Engineer: How does an antibody grip a surface where arginines sit beside a tryptophan and acidic side chains? It has to pair charges while also covering nonpolar surface. The target is a bacterial rhodanese domain-containing protein, and the binder is an Fv, numbered sequentially along each chain.

Target: MNILNWLPFGKVPEITVKQLNKTIDHVQILDVRTALEFRQSHIKGAINLPITQFNSAHIAKLNLDPTRPVVTICLSAHRSIPATRQLNKMNFNASQLQGGMREWWRRDQPCVKGD

Starting design: VH: QVQLTESGPGLVAPSQSLSITCTVSGFSSISYFDHWVRQPPGKGLEWLVVIWPDGAADYNSALKSRLSISKDNSKSQVFLKMNSLQTDDTAMYYCARRDGRIYWGQGTTLTVSS VL: DIELTQSPATLSVTPGDSVSLSCRASQSIGDALHWYQQKSHESPRLLIKYTDTLESGIPSRFSGSGSGTDFTLSINSVETEDFGMYFCQQSYSDTYTFGGGTKLEIK

This is the structural model for those sequences.
Amino acid sequence: MNILNWLPFGKVPEITVKQLNKTIDHVQILDVRTALEFRQSHIKGAINLPITQFNSAHIAKLNLDPTRPVVTICLSAHRSIPATRQLNKMNFNASQLQGGMREWWRRDQPCVKGD
Amino acid sequence: QVQLTESGPGLVAPSQSLSITCTVSGFSSISYFDHWVRQPPGKGLEWLVVIWPDGAADYNSALKSRLSISKDNSKSQVFLKMNSLQTDDTAMYYCARRDGRIYWGQGTTLTVSS
Amino acid sequence: DIELTQSPATLSVTPGDSVSLSCRASQSIGDALHWYQQKSHESPRLLIKYTDTLESGIPSRFSGSGSGTDFTLSINSVETEDFGMYFCQQSYSDTYTFGGGTKLEIK
Repeated sequence: MNILNWLPFGKVPEITVKQLNKTIDHVQILDVRTALEFRQSHIKGAINLPITQFNSAHIAKLNLDPTRPVVTICLSAHRSIPATRQLNKMNFNASQLQGGMREWWRRDQPCVKGD
Repeated sequence: QVQLTESGPGLVAPSQSLSITCTVSGFSSISYFDHWVRQPPGKGLEWLVVIWPDGAADYNSALKSRLSISKDNSKSQVFLKMNSLQTDDTAMYYCARRDGRIYWGQGTTLTVSS
Repeated sequence: DIELTQSPATLSVTPGDSVSLSCRASQSIGDALHWYQQKSHESPRLLIKYTDTLESGIPSRFSGSGSGTDFTLSINSVETEDFGMYFCQQSYSDTYTFGGGTKLEIK
């Protein structure tokens, strides 16, 4: 059993806020925070799938485009580690946002509310 | 224009607790976050705490056991509490808000003395 | 915690001189280094965010450079209003820290 793939530590591919902004129209953003966290403040166009519901069946229902990169978001880039691993195991090109939503806020990046 | 005003007790005895309030006027967005920073007389700046848009906080690691931050959005107020005060907690205490740019209060002086 | 070491502690110059202030981090912090000015009896004023980005309203004579562990604030042609304290600050870790400061004073 490869239980380490679900732990919120270790290395996964990352992109920075600067890199995400350069490619934002070309990526799919997957926010793995709780629905409450997402509704308070999130990146425009992001899809919410909380980490507690993050499995292949729920991912399949999102109809993600396998030819487009996926960027995973959590609060501080910990919960998005296992999500990024799962997506890459499913042959997506996934990276997490370095520093998560904390870094997005620190860099004064635009946010929206709601679903 | 955004204005921040700190208010606190001014003088406190050792071992007591500090409670300071930051009152913010003239502003709202959905993604601001707030800091507390202190400056002992004649010394540099020391960051204390941040409170994020979702209410989570991160604390100065050396002071974490003595600090707490909270906010009341309906009153546009941010609160700092510090326990077990000692004379070396004497400083100017500032609040600051980041929302597109950073806004600072003018600070309030705390003196810890018997 | 990430330690920031500023040098020199004091820099004495004549208005019109160009100067550079140094900040060194105890570990790599990417670009997450910011510069503040503080004049006597005033609140801190953010000059530069994220190494090289001027905060709104800051004169273009201020500039920042560096990466990783070594960062520089440059002031091209110092004005009389520029004298005061300068602090660097990192936001790379969850526990922010400031440097000890550089005093810019008139020669």

Analyst: Every structure and binding outcome here is predicted, with nothing measured. At the start, heavy F33, W52, P53 and D54 surround target W105. Heavy D58 and light D31 and D94 form salt bridges to the target's arginine cluster of R102, R106 and R107, while heavy R98 and light K49 pair with target D108. Each variant is compared with the incumbent, the best design so far.

Engineer: Would the light Y50I variant be a stronger or a weaker candidate for binding?

Analyst: Much weaker, the prediction says. This CDR-L2 tyrosine lies against target R107, and with isoleucine no reliable binding arrangement emerges. A branched aliphatic group may be a poor substitute for a flat ring beside arginine.

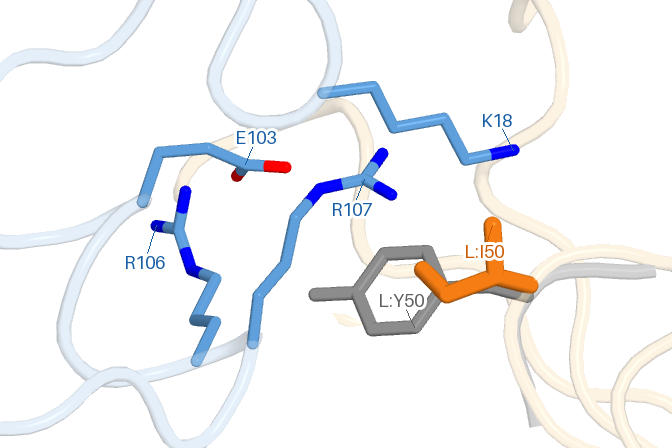
Light Y50I is laid onto the earlier pose, with the old side chain gray, the new one orange, and target K18, E103, R106 and R107 blue. In every panel, a dashed line is a polar contact in that particular model; a bond that most other predictions lack is treated as absent in the text.

Engineer: Verdict on heavy D54W?

Analyst: Predicted to be highly detrimental. The CDR-H2 aspartate touches target W105 and sits near the like charge of target E37. Tryptophan removes that repulsion, yet the binder can no longer be placed with confidence, perhaps because the ring is too bulky.

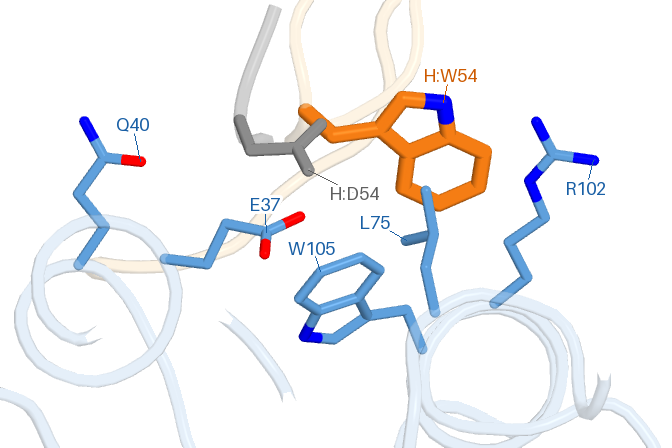
Heavy D54W is shown with target E37, Q40, L75, R102 and W105.

Engineer: Is heavy S31D/F33I/G100P with light D31N likely to make the binder stickier?

Analyst: No, it is predicted to be far less sticky. In the incumbent, heavy S31 hydrogen-bonds to target S41, heavy F33 covers target W105 and R106, heavy G100 grazes target D108, and light D31 pairs with target R107. The variant has no dependable pose, and the loss cannot be assigned to any one replacement.

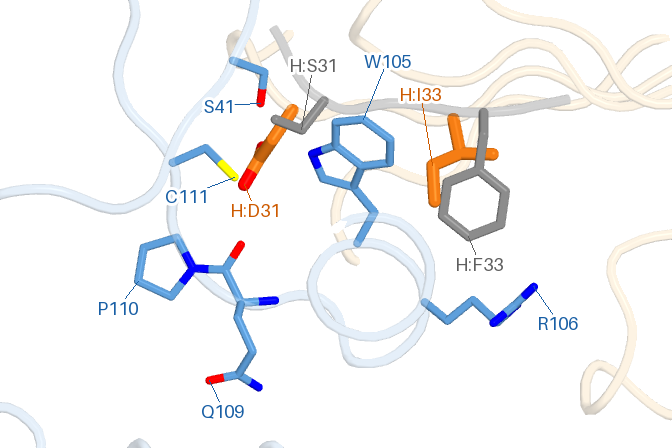
Heavy S31D/F33I appears with target S41, W105, R106 and C111.

Engineer: Is the interaction likely to be reinforced by heavy D54G with light K49A/Y50I/Y96W?

Analyst: No, it is expected to be severely undermined. The original residues touch target W105, D108, R107 and R106, respectively, whereas the variant's placement is uncertain. Light Y50I is very damaging alone and could suffice, so we learn little about the others.

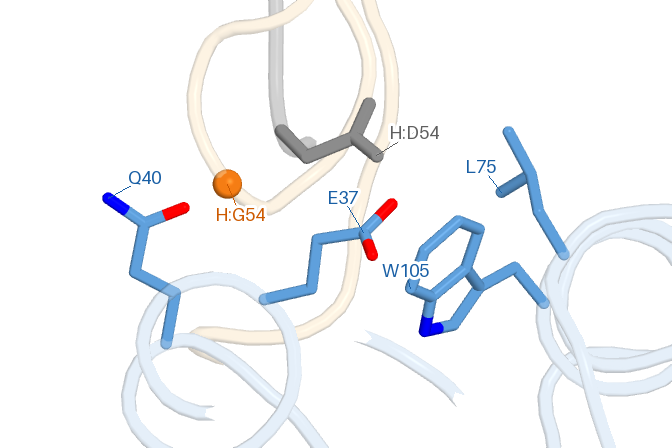
Heavy D54G is drawn with target E37, Q40, L75 and W105.

Engineer: Would heavy I30P make a stronger or a weaker candidate?

Analyst: Stronger, as modelled. Proline keeps the isoleucine's contacts with target C111, V112 and K113 and adds a backbone hydrogen bond to target S41. Heavy S31 now bonds to the backbone of target Q109, and heavy D54 and A56 reach target E37 and L75, respectively. Proline restricts the backbone, which may settle CDR-H1 into a useful shape. This becomes the incumbent.

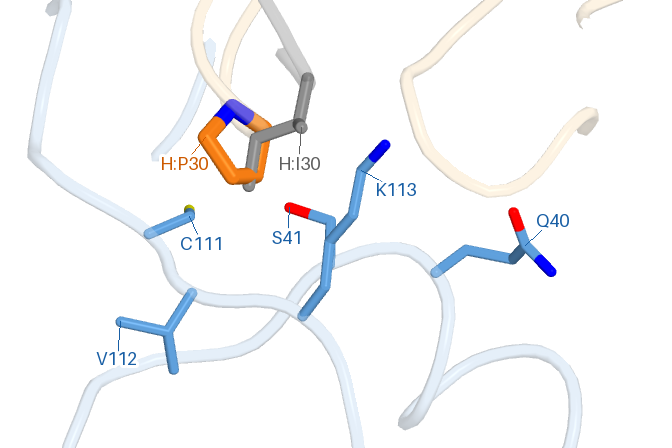
Heavy I30P is shown with target S41, C111, V112 and K113.

Engineer: Verdict on heavy R101N?

Analyst: Detrimental, by prediction. Neither side chain holds a lasting contact with the target, yet heavy P30 loses its bond to target S41 and its contacts with target C111 and K113. The effect looks indirect, possibly through the shape of CDR-H3.

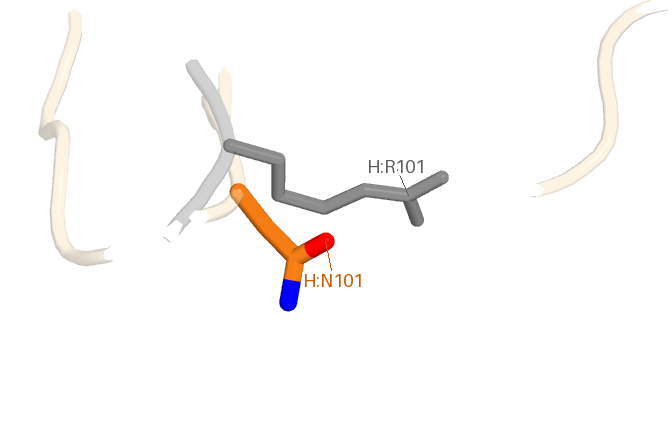
Heavy R101N appears with no target residue close enough to draw.

Engineer: Is heavy P53N likely to make the binder stickier?

Analyst: No, far less sticky is the expectation. The proline rests against target W105, and asparagine yields no convincing complex. A polar, more flexible residue may sacrifice both the nonpolar contact and the shape of CDR-H2.

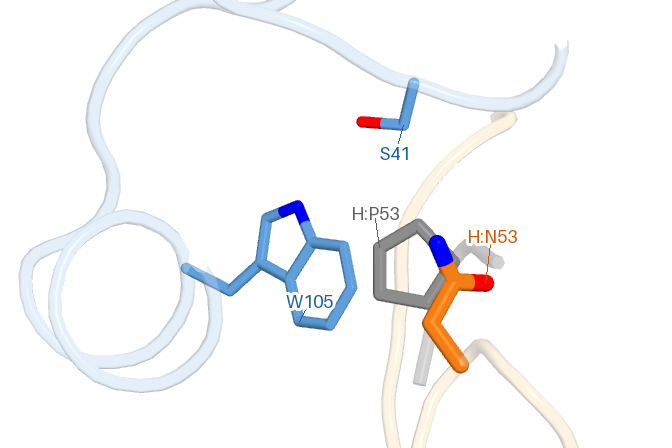
Heavy P53N is drawn with target S41 and W105.

Engineer: Is the interaction likely to be reinforced by light Y50S?

Analyst: No, it is predicted to be greatly undermined. In this incumbent the tyrosine lies along target R107 and hydrogen-bonds to the backbone of target R106. With serine, the docking is unresolved. Since neither isoleucine nor a short hydroxyl substitutes, the ring and its reach probably matter.

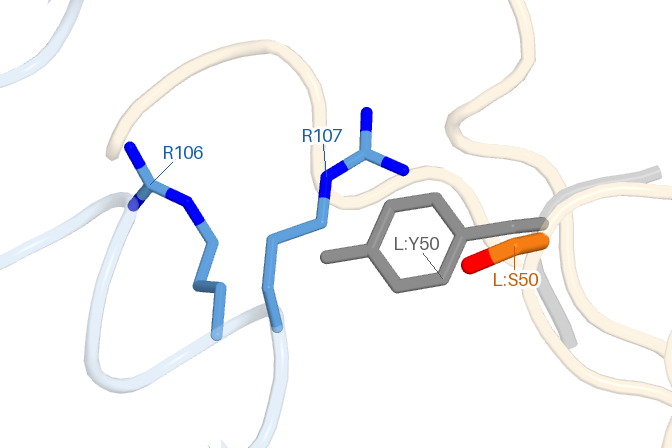
Light Y50S is shown with target R106 and R107.

Engineer: Would heavy A56D be a stronger or a weaker candidate?

Analyst: Neither; it seems equivalent in the prediction. This CDR-H2 position exchanges a nonpolar contact with target L75 for a salt bridge to target R102. That arginine already has acidic partners, so another may only offset what is lost. Alanine stays.

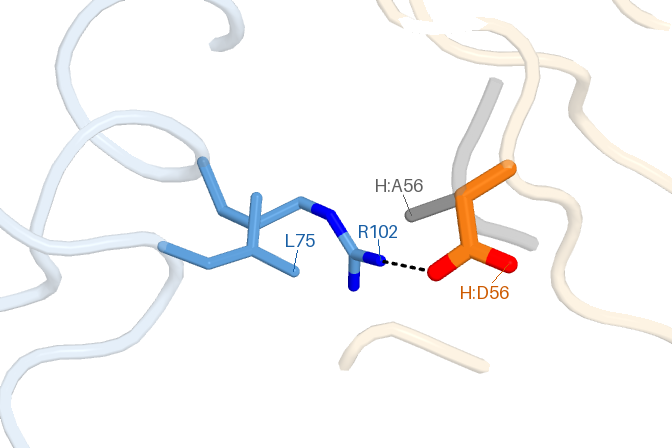
Heavy A56D appears with target L75 and R102.

Engineer: Verdict on heavy F33L/D99G with light A32S/T53E?

Analyst: Predicted to be highly beneficial. Heavy L33 keeps the phenylalanine's contact with target W105 but gives up target R106. The other positions, previously without stable contacts, now brush the target: heavy G99 at D108, light S32 at R107 and light E53 at K18.

Nearby, heavy R98 settles against target D108, and the heavy G100 backbone hydrogen-bonds to it. Heavy S31 switches its bond from target Q109 back to S41, while heavy P30 lets go of target S41 and C111. Removing an acid from CDR-H3 may let the loop approach the target's aspartate, but no replacement can be credited alone. All four carry forward in the new incumbent.

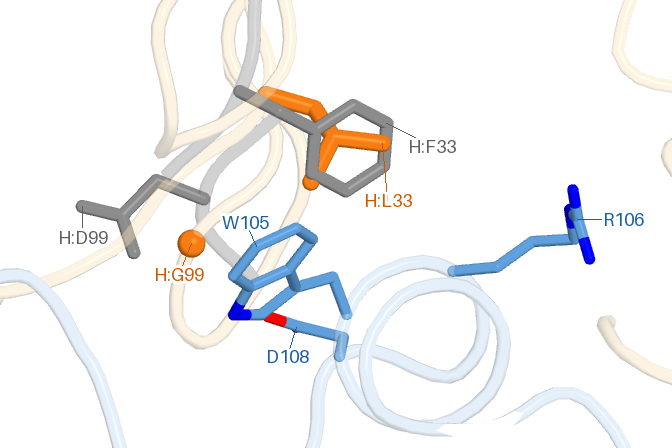
Heavy F33L/D99G is drawn with target W105, R106 and D108.

Engineer: Is heavy R98S likely to make the binder stickier?

Analyst: No, less sticky, as computed. Arginine both leans on target D108 and forms a salt bridge with it, while the short, neutral serine hardly reaches it. Contacts of heavy P30 with target K113 and light S91 with target R106 also disappear, suggesting that the charge pair steadies the wider interface.

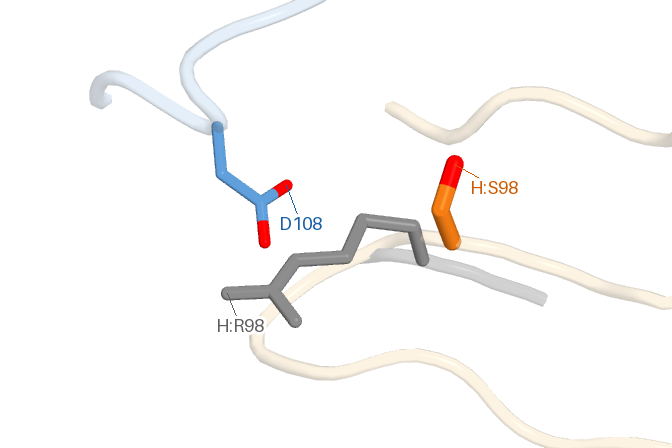
Heavy R98S is shown with target D108.

Engineer: Is the interaction likely to be reinforced by heavy D54N/G99N with light Y92H/T95V?

Analyst: No, it is expected to be badly undermined. Before and after, heavy position 54 touches target W105, heavy 99 grazes target D108, light 92 grazes target R106, and light 95 has no regular partner. These contacts do not explain the loss.

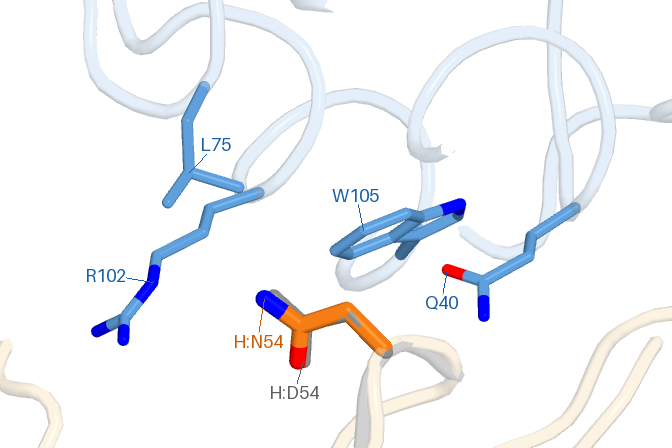
Heavy D54N appears with target Q40, L75, R102 and W105.

Engineer: Would heavy G99N alone be stronger or weaker?

Analyst: Weaker, by prediction. Asparagine, like glycine, only skims target D108, but heavy P30, heavy S31 and light S91 lose interactions with target K113, S41 and R106, respectively. Heavy D54 also comes near the like charge of target E37. Glycine may permit a loop shape that a side chain disturbs. The drop is smaller than in the preceding variant, so the other replacements there probably add harm.

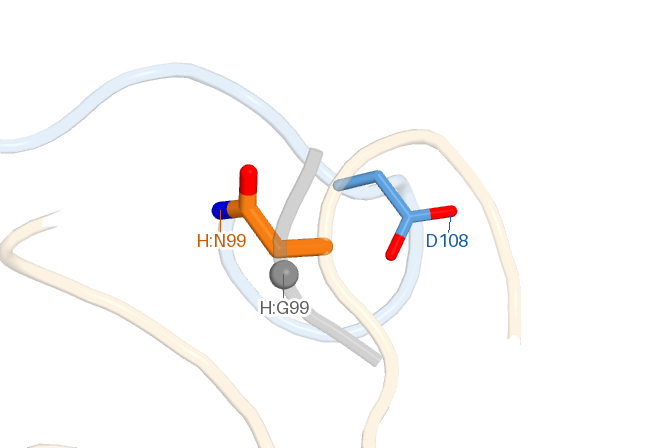
Heavy G99N is drawn with target D108.

Engineer: Verdict on heavy P30I?

Analyst: Neutral, as modelled. Proline here touches target K113, and the restored isoleucine reaches both V112 and K113 on the target. Proline's earlier advantage may depend on the backbone bond to target S41, which this incumbent lacks. Proline is retained.

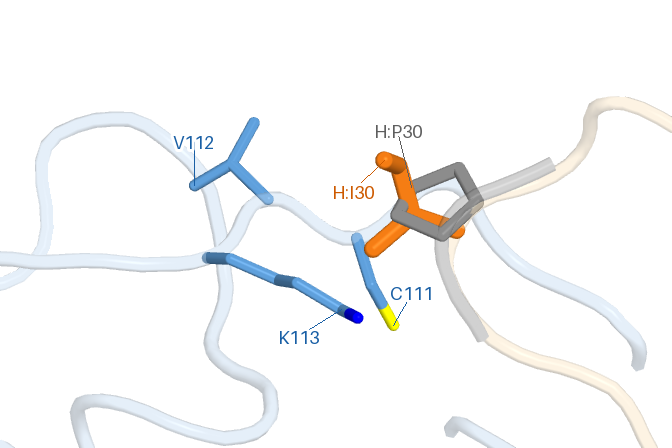
Heavy P30I is shown with target C111, V112 and K113.

Engineer: Is heavy S31G likely to make the binder stickier?

Analyst: No, predicted stickiness is about unchanged. Serine bonds to target S41 and touches target C111, whereas glycine only brushes these and target W105. Heavy P30 gains contact with target C111 and V112, which may compensate. The incumbent stands.

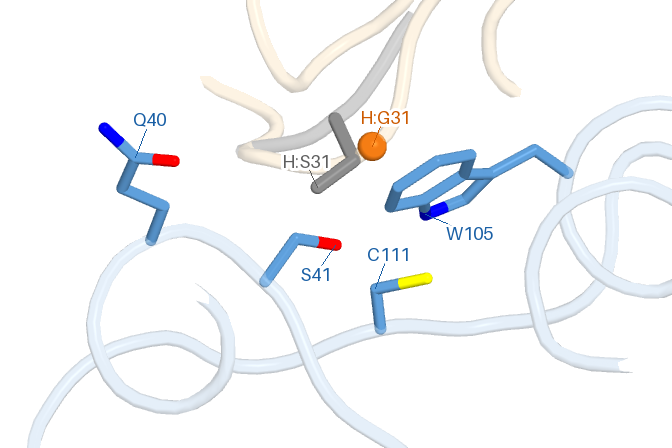
Heavy S31G appears with target Q40, S41, W105 and C111.

Engineer: Is the interaction likely to be reinforced by heavy P30I/R98S/G99E with light E53T?

Analyst: No, it is predicted to be undermined. Heavy I30 extends its contact from target K113 to C111 and V112, but target D108 loses both its salt bridge to heavy R98 and its bond to the heavy G100 backbone. Heavy E99 brings an acid to the edge of that aspartate, and light T53 gives up a faint contact with target K18. Heavy R98S is harmful alone and plausibly contributes.

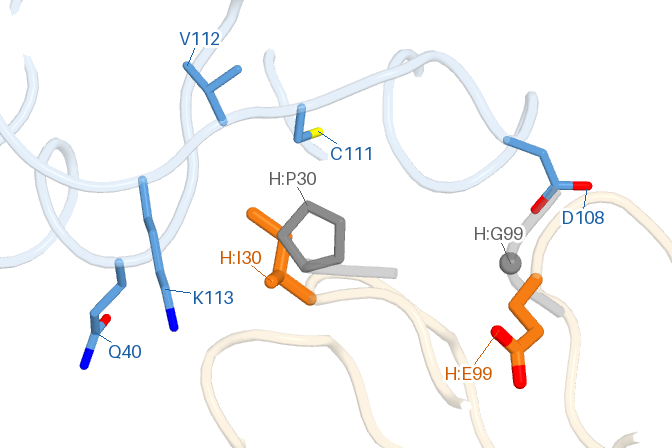
Heavy P30I/G99E is drawn with target D108, C111, V112 and K113.

Engineer: Would heavy P30A be a stronger or a weaker candidate?

Analyst: Neither; the prediction is about equivalent. Proline's contact with target K113 gives way to glancing contacts with target C111 and K113, suggesting that this side chain now contributes little. The incumbent is kept.

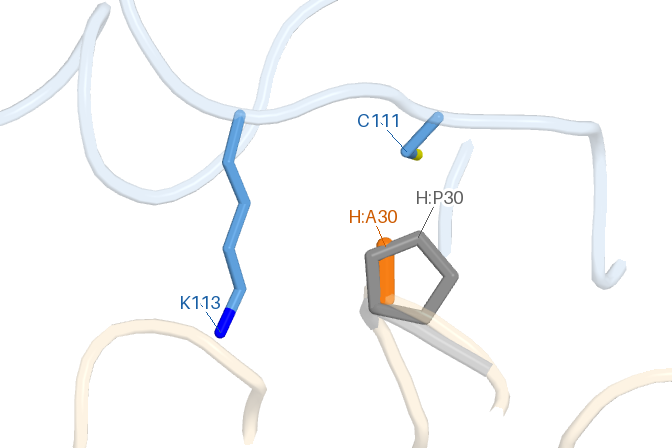
Heavy P30A is shown with target C111 and K113.

Engineer: Which design comes out best overall?

Analyst: The one carrying heavy I30P/F33L/D99G and light A32S/T53E. It is predicted to be far better than the start, with a confidently modelled interface.

Final design: VH: QVQLTESGPGLVAPSQSLSITCTVSGFSSPSYLDHWVRQPPGKGLEWLVVIWPDGAADYNSALKSRLSISKDNSKSQVFLKMNSLQTDDTAMYYCARRGGRIYWGQGTTLTVSS VL: DIELTQSPATLSVTPGDSVSLSCRASQSIGDSLHWYQQKSHESPRLLIKYTDELESGIPSRFSGSGSGTDFTLSINSVETEDFGMYFCQQSYSDTYTFGGGTKLEIK

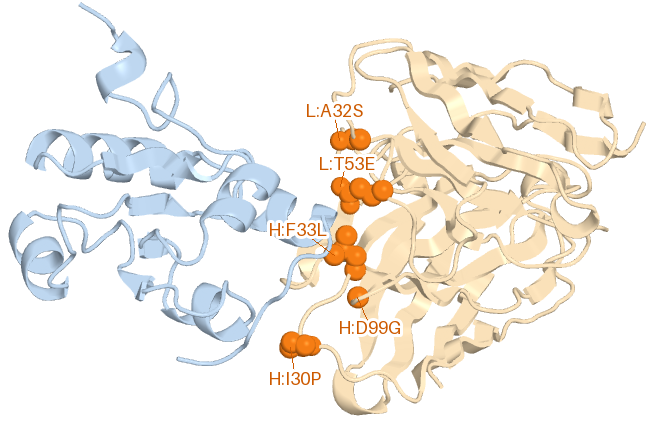
The whole final complex shows the target in pale blue and the binder in pale orange, with side chains that differ from the start as orange spheres.

Engineer: So what does this target want from a binder?

Analyst: The predictions favor acids facing its basic residues: heavy D58 at target R102, light D94 at target R102 and R106, and light D31 at target K18 and R107. Target W105 is covered by the nonpolar heavy L33, W52 and P53, with heavy D54 alongside. Heavy W52, heavy D58 and light D94 are never replaced, so their roles rest on contacts alone.

Single replacements give firmer support for tyrosine at light 50 against target R107, proline at heavy 53, and arginine at heavy 98 with glycine at 99, in a loop that meets target D108 through both charge and backbone. The predictions disfavor losing those residues, putting tryptophan at heavy 54, or exchanging heavy R101 for asparagine despite its lack of direct contact. Heavy 30, 31 and 56 are more forgiving, and an added contact there need not improve predicted binding.